Substitutions in an antibody Fv modelled against 5-hydroxyisourate hydrolase

A tryptophan marks this site on bacterial 5-hydroxyisourate hydrolase, lying on a strand that leads through a short polar loop to a second tryptophan. The binder is an antibody Fv, and its residues are labelled heavy or light and numbered sequentially along each chain. All structures and binding changes are computed for each variant, not measured.

Target sequence: MPEISTHILDTSQGRPATGVEVTLSQWNGNRWKTLSKAVTDKNGRITDLLQGTTHGEQGLYRLQFATEKYFSALNTEALYPWVDVVFGIKDANEKYHIPLLLSGHGYTTYRGT

Starting design: VH: QVQLQESGPGLVKPSETLSLTCTVSGFSISNSYVHWVRQAPGKGLEWLGVISFGGKTKYNTPFTSRLTISVDTSKNQFSLKLSSVTAADTAVYYCARVDVMGETHWGQGTLVTVSS VL: EIVLTQSPDFQSVTPKEKVTITCRASQSVEDFVHWYQQKPDQSPKLLIKHAYELVSGIPSRFSGSGSGTDFTLTINSLEAEDAATYYCQQGLDTPETFGQGTKLEIK

Computed backbone of the complex, before any changes:
Amino acid sequence: MPEISTHILDTSQGRPATGVEVTLSQWNGNRWKTLSKAVTDKNGRITDLLQGTTHGEQGLYRLQFATEKYFSALNTEALYPWVDVVFGIKDANEKYHIPLLLSGHGYTTYRGT
Amino acid sequence: QVQLQESGPGLVKPSETLSLTCTVSGFSISNSYVHWVRQAPGKGLEWLGVISFGGKTKYNTPFTSRLTISVDTSKNQFSLKLSSVTAADTAVYYCARVDVMGETHWGQGTLVTVSS
Amino acid sequence: EIVLTQSPDFQSVTPKEKVTITCRASQSVEDFVHWYQQKPDQSPKLLIKHAYELVSGIPSRFSGSGSGTDFTLTINSLEAEDAATYYCQQGLDTPETFGQGTKLEIK
Repeated sequence: MPEISTHILDTSQGRPATGVEVTLSQWNGNRWKTLSKAVTDKNGRITDLLQGTTHGEQGLYRLQFATEKYFSALNTEALYPWVDVVFGIKDANEKYHIPLLLSGHGYTTYRGT
Repeated sequence: QVQLQESGPGLVKPSETLSLTCTVSGFSISNSYVHWVRQAPGKGLEWLGVISFGGKTKYNTPFTSRLTISVDTSKNQFSLKLSSVTAADTAVYYCARVDVMGETHWGQGTLVTVSS
Repeated sequence: EIVLTQSPDFQSVTPKEKVTITCRASQSVEDFVHWYQQKPDQSPKLLIKHAYELVSGIPSRFSGSGSGTDFTLTINSLEAEDAATYYCQQGLDTPETFGQGTKLEIK
């Protein structure tokens, strides 16, 4: 079964982005179905967005990072009201780590290890 | 330009297997979901199932024992097989795609007649 | 399974009149109802997505409304080319389902 995790690093401050809500959704062929919501821990991490469910399968997934509240709490101007990352899972037996490197006016995402 | 085109035999004998192919172009098959829908003559639309690019399927309940939908990404093709057909399976068969942006494309459909 | 029931099954209408077709879901489908038009020997053509969003290229005389369980397709000034069968479809959950269809004919 796949595991889906993330890690958010605030590159403008050089530290983990704590308290960011992340929503995981799966495409059903017609619409996005929300599977879970979780919040990044003190280390900016969510270790399993599937939360032990058996719904991990091949398909299209979306992580939505609620970054606006994070920057507002820091009184930081930011370009992005949220960040959506869409990715495909082709092998449901693998682990998928999808980090977000985040600043007020830029972000990078990739498949980590 | 996005295109979907159904193909296969127009006549199938009762108790045999109906086999259809949906050939696609103009979009990435490796990130796509394709639906199969049929329509008996003079009747309404009936959703048969959907397949993801990785081969995961969901079928309409009455068809779970007889229907197989598959994908061959190297050929840009989706396939449908319906076993043990009867006259009730006579229909126009469509493949269709709905992308994450809400764009929808249907094939032209192909008539399959189940007859001795 | 979510059952969609359309009304009416058939309507004979005069050009330039307003036409209303309804679709009722057996349980809430939120706004994930889509409307299709189908002319004889043609593939279905999407008119309205998500209950109310007019598809690009579709004439503005078509509109949709509703949410939850009750949905309506409206043609505000019927034209002869609008003679067709109309279907609602829900895309909330699999198995996806269609209404039984509404056939419009011109008087």

At the start, heavy Tyr33 lies against target Trp27, Asn28, Gly29 and Leu60, while the light chain meets target Asn30 and Arg31. Each trial modifies the parent, meaning the best design so far, and is compared with it.

Trial 1 changes heavy phenylalanine 53 to isoleucine, heavy glycine 54 to threonine, heavy valine 100 to lysine and light glutamine 89 to tyrosine. Heavy Phe53 rests on target Gly59, Leu60 and Lys90, and the heavy Gly54 backbone hydrogen-bonds to target Gln58. Heavy Val100 contacts both target tryptophans, and light Gln89 grazes target Asn30. The predicted outcome for engagement of the target is a large loss. The variant cannot be placed reliably. A charged lysine may suit the tryptophan surface poorly, but no substitution is isolated.

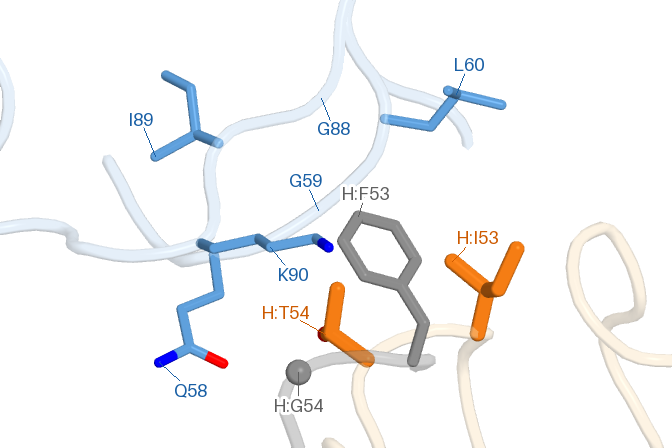
Heavy phenylalanine 53 to isoleucine and glycine 54 to threonine near target Gln58, Gly59, Leu60 and Lys90, with old side chains gray, new ones orange and target residues blue. Only one of the repeated predictions is pictured each time, with dashes for its possible hydrogen bonds; the discussion ignores those that don't recur across predictions.

Trial 2 changes heavy asparagine 31 to tyrosine, heavy valine 100 to proline, light leucine 92 to methionine and light threonine 94 to tyrosine. Heavy Asn31, in CDR-H1, only brushes target Leu60, and heavy Val100, in CDR-H3, contacts target Trp27 and Trp32. In CDR-L3, light Leu92 rests on target Arg31 and bonds through its backbone to target Asn28 and Arg31, while light Thr94 has no stable contact. In this binder, the substitutions boost predicted binding, and the variant becomes the parent.

Heavy Tyr31 now covers target Gly59, Leu60, Gly88 and Lys90. Heavy Pro100 keeps both tryptophan contacts, reaches target Leu60 and adds a backbone hydrogen bond to target Trp32. Light Tyr94 bonds to the target Asn28 backbone, and light Met92 keeps only the bond to target Arg31. Nearby, heavy Val98 gains target Trp27 and heavy Tyr33 loses target Leu60. Broader coverage of nonpolar surface probably helps, although the credit belongs to the set.

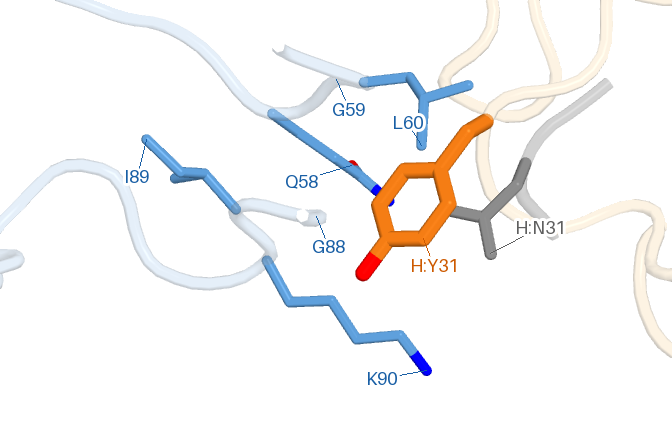
Heavy asparagine 31 to tyrosine near target Gly59, Leu60, Gly88 and Lys90, with the old binder laid onto the new pose.

Trial 3 changes heavy histidine 35 to tyrosine in CDR-H1, where the histidine hydrogen-bonds to the target Gly29 backbone. Computationally, the variant binds far less favorably than the parent. No dependable binding geometry emerges. The longer tyrosine probably cannot reproduce the bond and crowds the target loop.

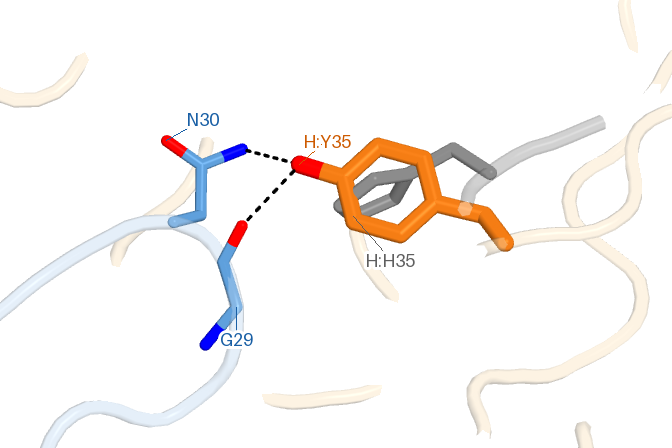
Heavy histidine 35 to tyrosine beside target Gly29 and Asn30.

Trial 4 changes light glutamate 96 to valine in CDR-L3, where the glutamate contacts and hydrogen-bonds to target Asn30. The predicted outcome is an improvement, and the substitution is carried forward. Light Val96 only skims target Asn30, light Gly91 loses its backbone bond to that residue, and light Met92 settles against target Arg31. Removing water from a charged group is costly, and the glutamate's hydrogen bond may not have repaid that cost.

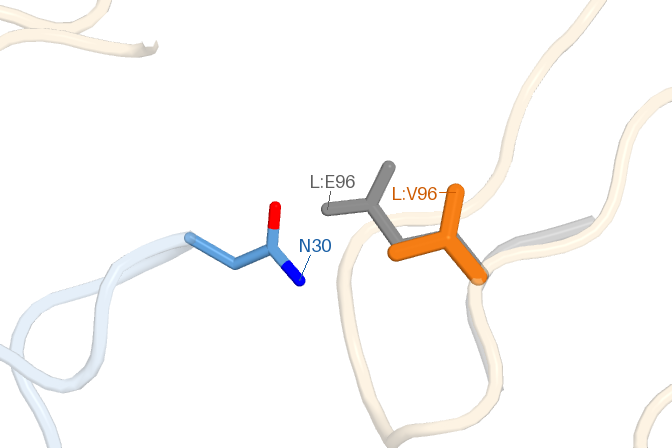
Light glutamate 96 to valine beside target Asn30.

Trial 5 changes heavy serine 30 to leucine, heavy phenylalanine 53 to tryptophan and heavy glycine 54 to asparagine. In this parent, heavy Ser30 just reaches target Lys90, and the two CDR-H2 residues only graze target Gln58. The substitutions boost modelled binding, and all three are kept. Heavy Leu30 lies against target Lys90, a contact that heavy Tyr31 gives up. Heavy Trp53 covers target Gln58 and Gly59, and heavy Asn54 hydrogen-bonds to target Gln58. Together, the larger side chains appear to close gaps along this edge of the site.

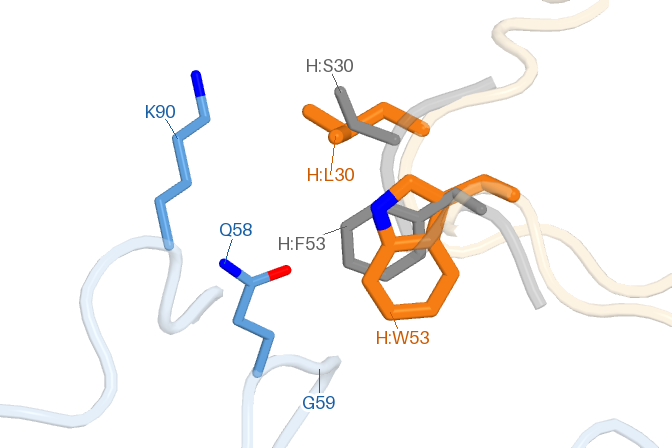
Heavy phenylalanine 53 to tryptophan and serine 30 to leucine near target Gln58, Gly59 and Lys90.

Trial 6 changes heavy glycine 102 to serine, light phenylalanine 32 to glutamine and light glycine 91 to alanine. Heavy Gly102 has no lasting contact, light Phe32 rests on target Arg31, and light Gly91 brushes target Asn30 and Arg31. Computationally, the variant binds comparably to the parent, which is retained. Heavy Ser102 remains unengaged, light Gln32 keeps the arginine contact, and light Ala91 forms a backbone hydrogen bond to target Asn30. That bond seems to add little.

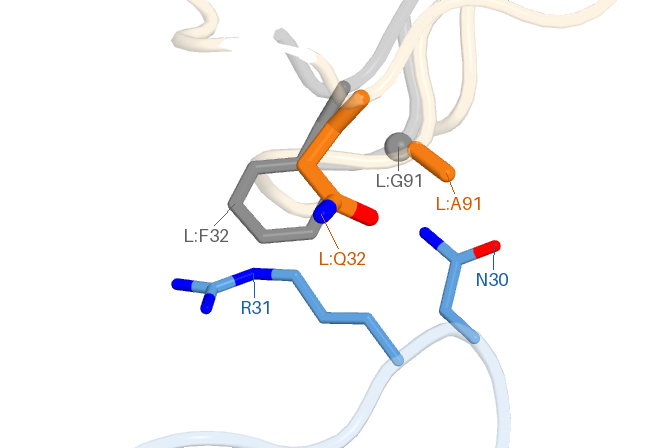
Light glycine 91 to alanine and phenylalanine 32 to glutamine beside target Asn30 and Arg31.

Trial 7 changes heavy leucine 30 to glutamate, heavy tyrosine 31 to phenylalanine, heavy valine 98 to glutamate and light tyrosine 94 to isoleucine. Heavy Leu30 contacts target Lys90, heavy Tyr31 covers target Gly59, Leu60 and Gly88, and heavy Val98 meets target Trp27. Light Tyr94 bonds to the target Asn28 backbone and rests on target Asn30. The predicted outcome for engagement is a loss.

Heavy Glu30 gains a salt bridge to target Lys90, and heavy Phe31 extends to target Ile89. However, heavy Glu98 puts a charge against target Trp27, and light Ile94 loses the hydrogen bond and scarcely reaches target Asn30. These costs may outweigh the new contacts.

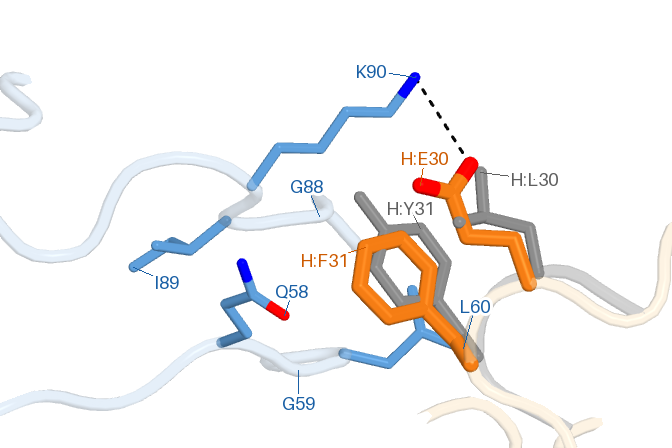
Heavy tyrosine 31 to phenylalanine and leucine 30 to glutamate near target Gly59, Leu60, Gly88, Ile89 and Lys90.

Trial 8 changes heavy tyrosine 31 to phenylalanine, heavy proline 100 to threonine, light glutamine 90 to arginine and light tyrosine 94 to phenylalanine. The tyrosines start with the same contacts as before, heavy Pro100 touches target Trp27, Trp32 and Leu60, and light Gln90 has no stable partner on the target. In this binder, the substitutions sharply reduce predicted binding. Heavy Phe31 adds target Ile89 and Lys90, but heavy Thr100 loses target Leu60, light Phe94 touches target Asn28 without bonding to it, and light Arg90 grazes target Asn30. The missing hydroxyls, lost proline packing and added charge are all plausible causes.

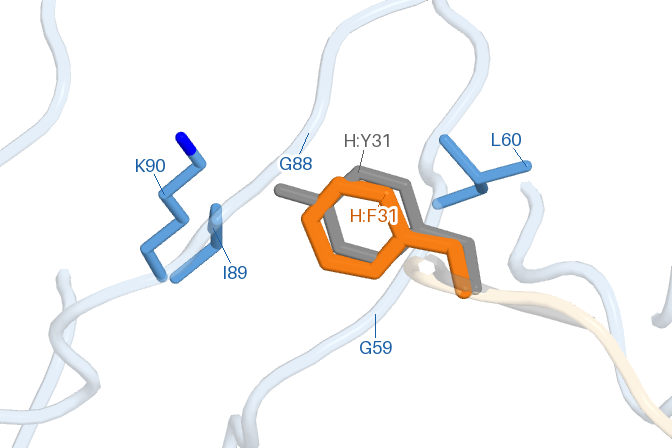
Heavy tyrosine 31 to phenylalanine near target Gly59, Leu60, Gly88, Ile89 and Lys90.

Trial 9 changes light valine 55 to isoleucine at a CDR-L2 position with no consistent target contact. The variant is computed to bind comparably to the parent and is not adopted. The isoleucine is equally unengaged, which probably explains the result.

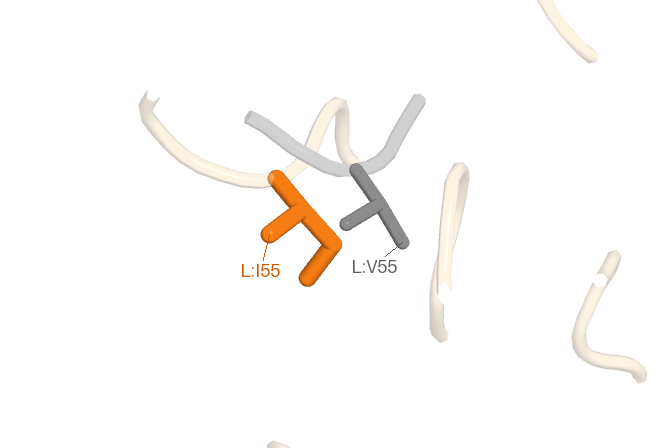
Light valine 55 to isoleucine, with no target residue close enough to be drawn.

Trial 10 changes light glycine 91 to alanine alone, where the glycine brushes target Asn30 and Arg31. The predicted outcome is essentially no change, and the parent stays. Light Ala91 makes the same faint contacts, without the hydrogen bond of trial 6. The methyl group appears to fit without contributing.

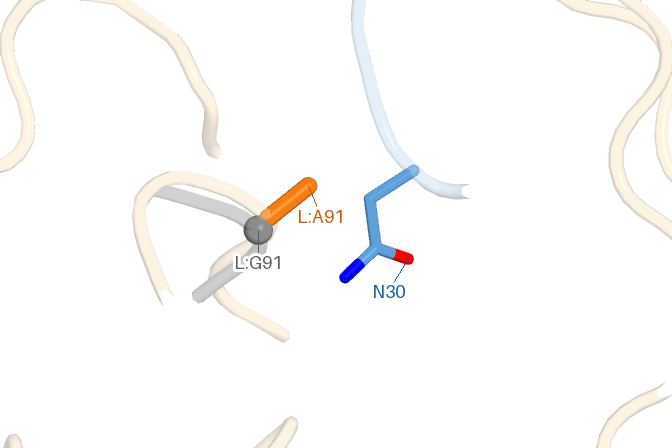
Light glycine 91 to alanine beside target Asn30.

Trial 11 changes light phenylalanine 32 to glutamine alone, replacing a CDR-L1 ring that rests on target Arg31. The substitution does not appreciably alter modelled binding and is not kept. Light Gln32 lies against the same arginine, suggesting that this contact needs no aromatic ring.

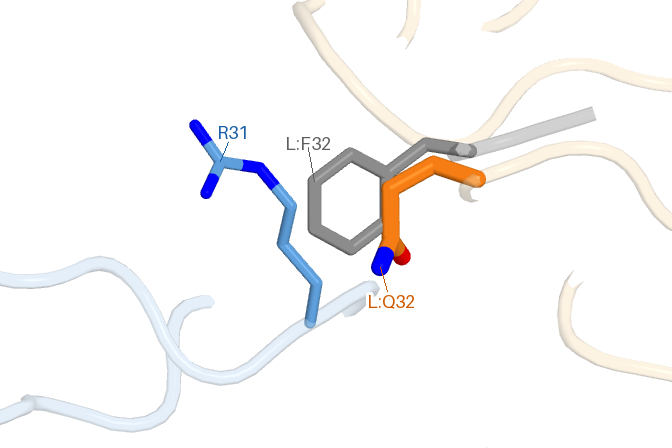
Light phenylalanine 32 to glutamine beside target Arg31.

Trial 12 changes heavy tyrosine 31 to threonine, replacing the ring over target Gly59, Leu60 and Gly88. Computationally, the variant binds much less favorably than the parent. Heavy Thr31 reaches only target Gly59, and heavy Trp53 loses its contact with that residue. Threonine is probably too short to span the patch or support the nearby tryptophan.

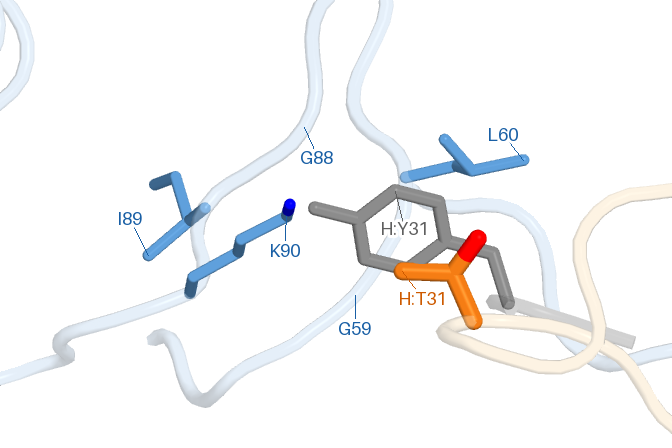
Heavy tyrosine 31 to threonine near target Gly59, Leu60 and Gly88.

Trial 13 changes heavy tyrosine 31 to leucine over the same patch. The predicted outcome is a loss, though a smaller one than with threonine. Heavy Leu31 retains target Gly59, Leu60 and Gly88, but heavy Trp53 again loses target Gly59. Nonpolar bulk seems to replace tyrosine only in part, perhaps because a flat ring better fits the backbone that glycines leave exposed.

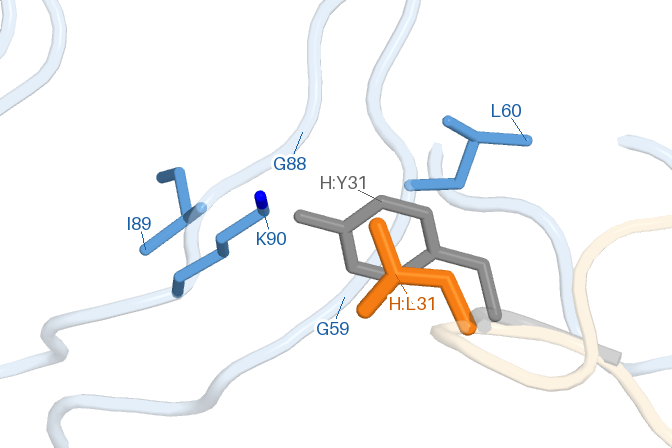
Heavy tyrosine 31 to leucine near target Gly59, Leu60 and Gly88.

Trial 14 changes heavy tyrosine 31 to glycine, heavy tryptophan 53 to tyrosine, heavy proline 100 to valine and light phenylalanine 32 to glutamate. Between them, the old heavy residues cover target Trp27, Trp32, Gln58, Gly59, Leu60 and Gly88, and light Phe32 meets target Arg31. In this binder, the substitutions greatly reduce predicted binding. Heavy Gly31 makes only glancing contacts, heavy Tyr53 disengages, and heavy Val100 loses target Leu60, which heavy Leu30 now reaches. Light Glu32 stays against target Arg31. Lost heavy-chain packing is the likely cause, consistent with the single substitutions of heavy Tyr31.

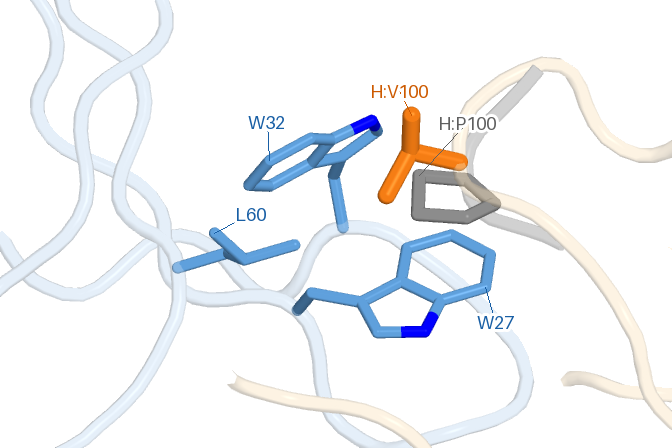
Heavy proline 100 to valine near target Trp27, Trp32 and Leu60.

Trial 15 changes heavy tyrosine 33 to arginine, heavy asparagine 54 to leucine and light aspartate 93 to tyrosine. Heavy Tyr33 lies along target Trp27, Asn28 and Gly29, heavy Asn54 bonds to target Gln58, and light Asp93 forms a salt bridge with target Arg31. Computationally, the variant binds very unfavorably compared with the parent. Its placement is too uncertain to assign contacts. Removing the ring, the hydrogen bond or the charge pair could each contribute.

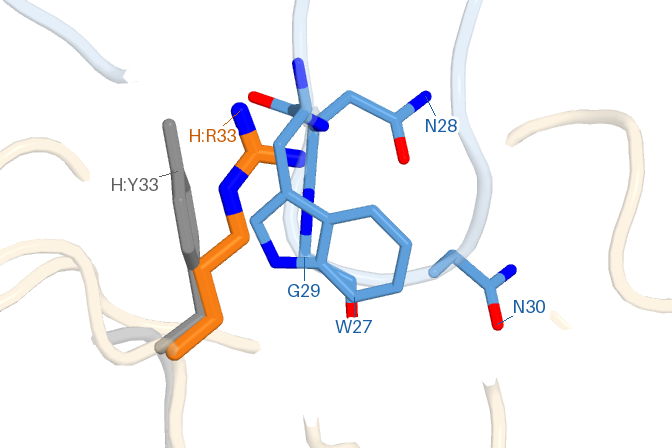
Heavy tyrosine 33 to arginine near target Trp27, Asn28, Gly29 and Asn30, with the variant laid onto the parent's pose.

Trial 16 changes heavy leucine 30 to phenylalanine, where the leucine contacts target Lys90. The predicted outcome is no appreciable change, and the parent stays. Heavy Phe30 makes no stable contact, but heavy Tyr31 regains target Lys90, which may compensate.

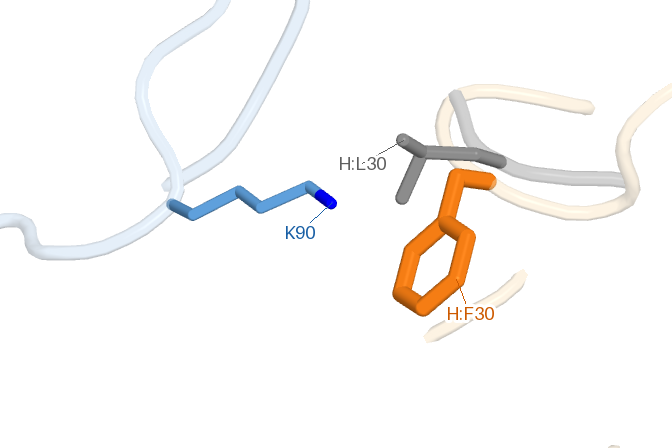
Heavy leucine 30 to phenylalanine beside target Lys90.

The best design is the variant from trial 5, which also carries the substitutions of trials 2 and 4. Its interface is modelled with confidence, and its predicted binding is far better than that of the starting design.

Final design: VH: QVQLQESGPGLVKPSETLSLTCTVSGFSILYSYVHWVRQAPGKGLEWLGVISWNGKTKYNTPFTSRLTISVDTSKNQFSLKLSSVTAADTAVYYCARVDPMGETHWGQGTLVTVSS VL: EIVLTQSPDFQSVTPKEKVTITCRASQSVEDFVHWYQQKPDQSPKLLIKHAYELVSGIPSRFSGSGSGTDFTLTINSLEAEDAATYYCQQGMDYPVTFGQGTKLEIK

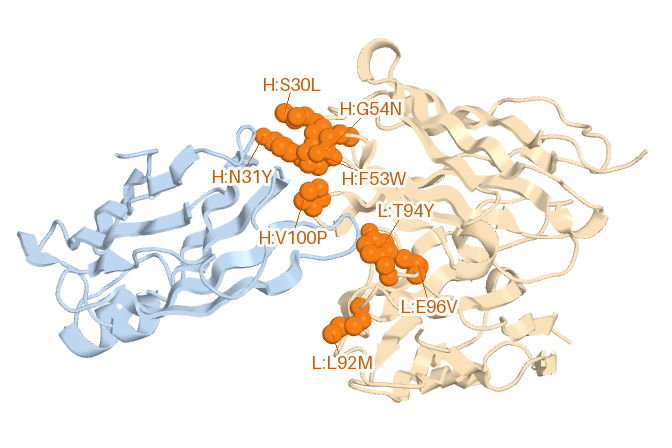
The whole final complex, with the target pale blue, the binder pale orange and side chains that differ from the start as orange spheres.

The predictions favor broad, uncharged packing on the target's strands. The clearest preference is for tyrosine at heavy position 31, over target Gly59, Leu60 and Gly88. Leucine and especially threonine fare worse, while phenylalanine appears only in losing combinations. The favored design sets heavy Tyr33, Val98 and Pro100 against target Trp27, with the proline also covering target Trp32 and Leu60. It meets target Gln58 with a large ring, heavy Trp53, and a hydrogen-bonding amide, heavy Asn54. Support for these five positions comes only from grouped substitutions.

Along the target loop, the predictions favor histidine at heavy position 35 for the Gly29 backbone and a small nonpolar residue at light position 96 beside Asn30. They are also consistent with keeping the hydroxyl of light Tyr94 and the salt bridge of light Asp93, although neither is tested alone. Heavy position 30 and light positions 32, 55 and 91 tolerate the single substitutions tried. The predictions argue against shrinking heavy Tyr31, enlarging heavy His35 to tyrosine, leaving glutamate at light position 96 and, less certainly, placing charges against the target's tryptophans.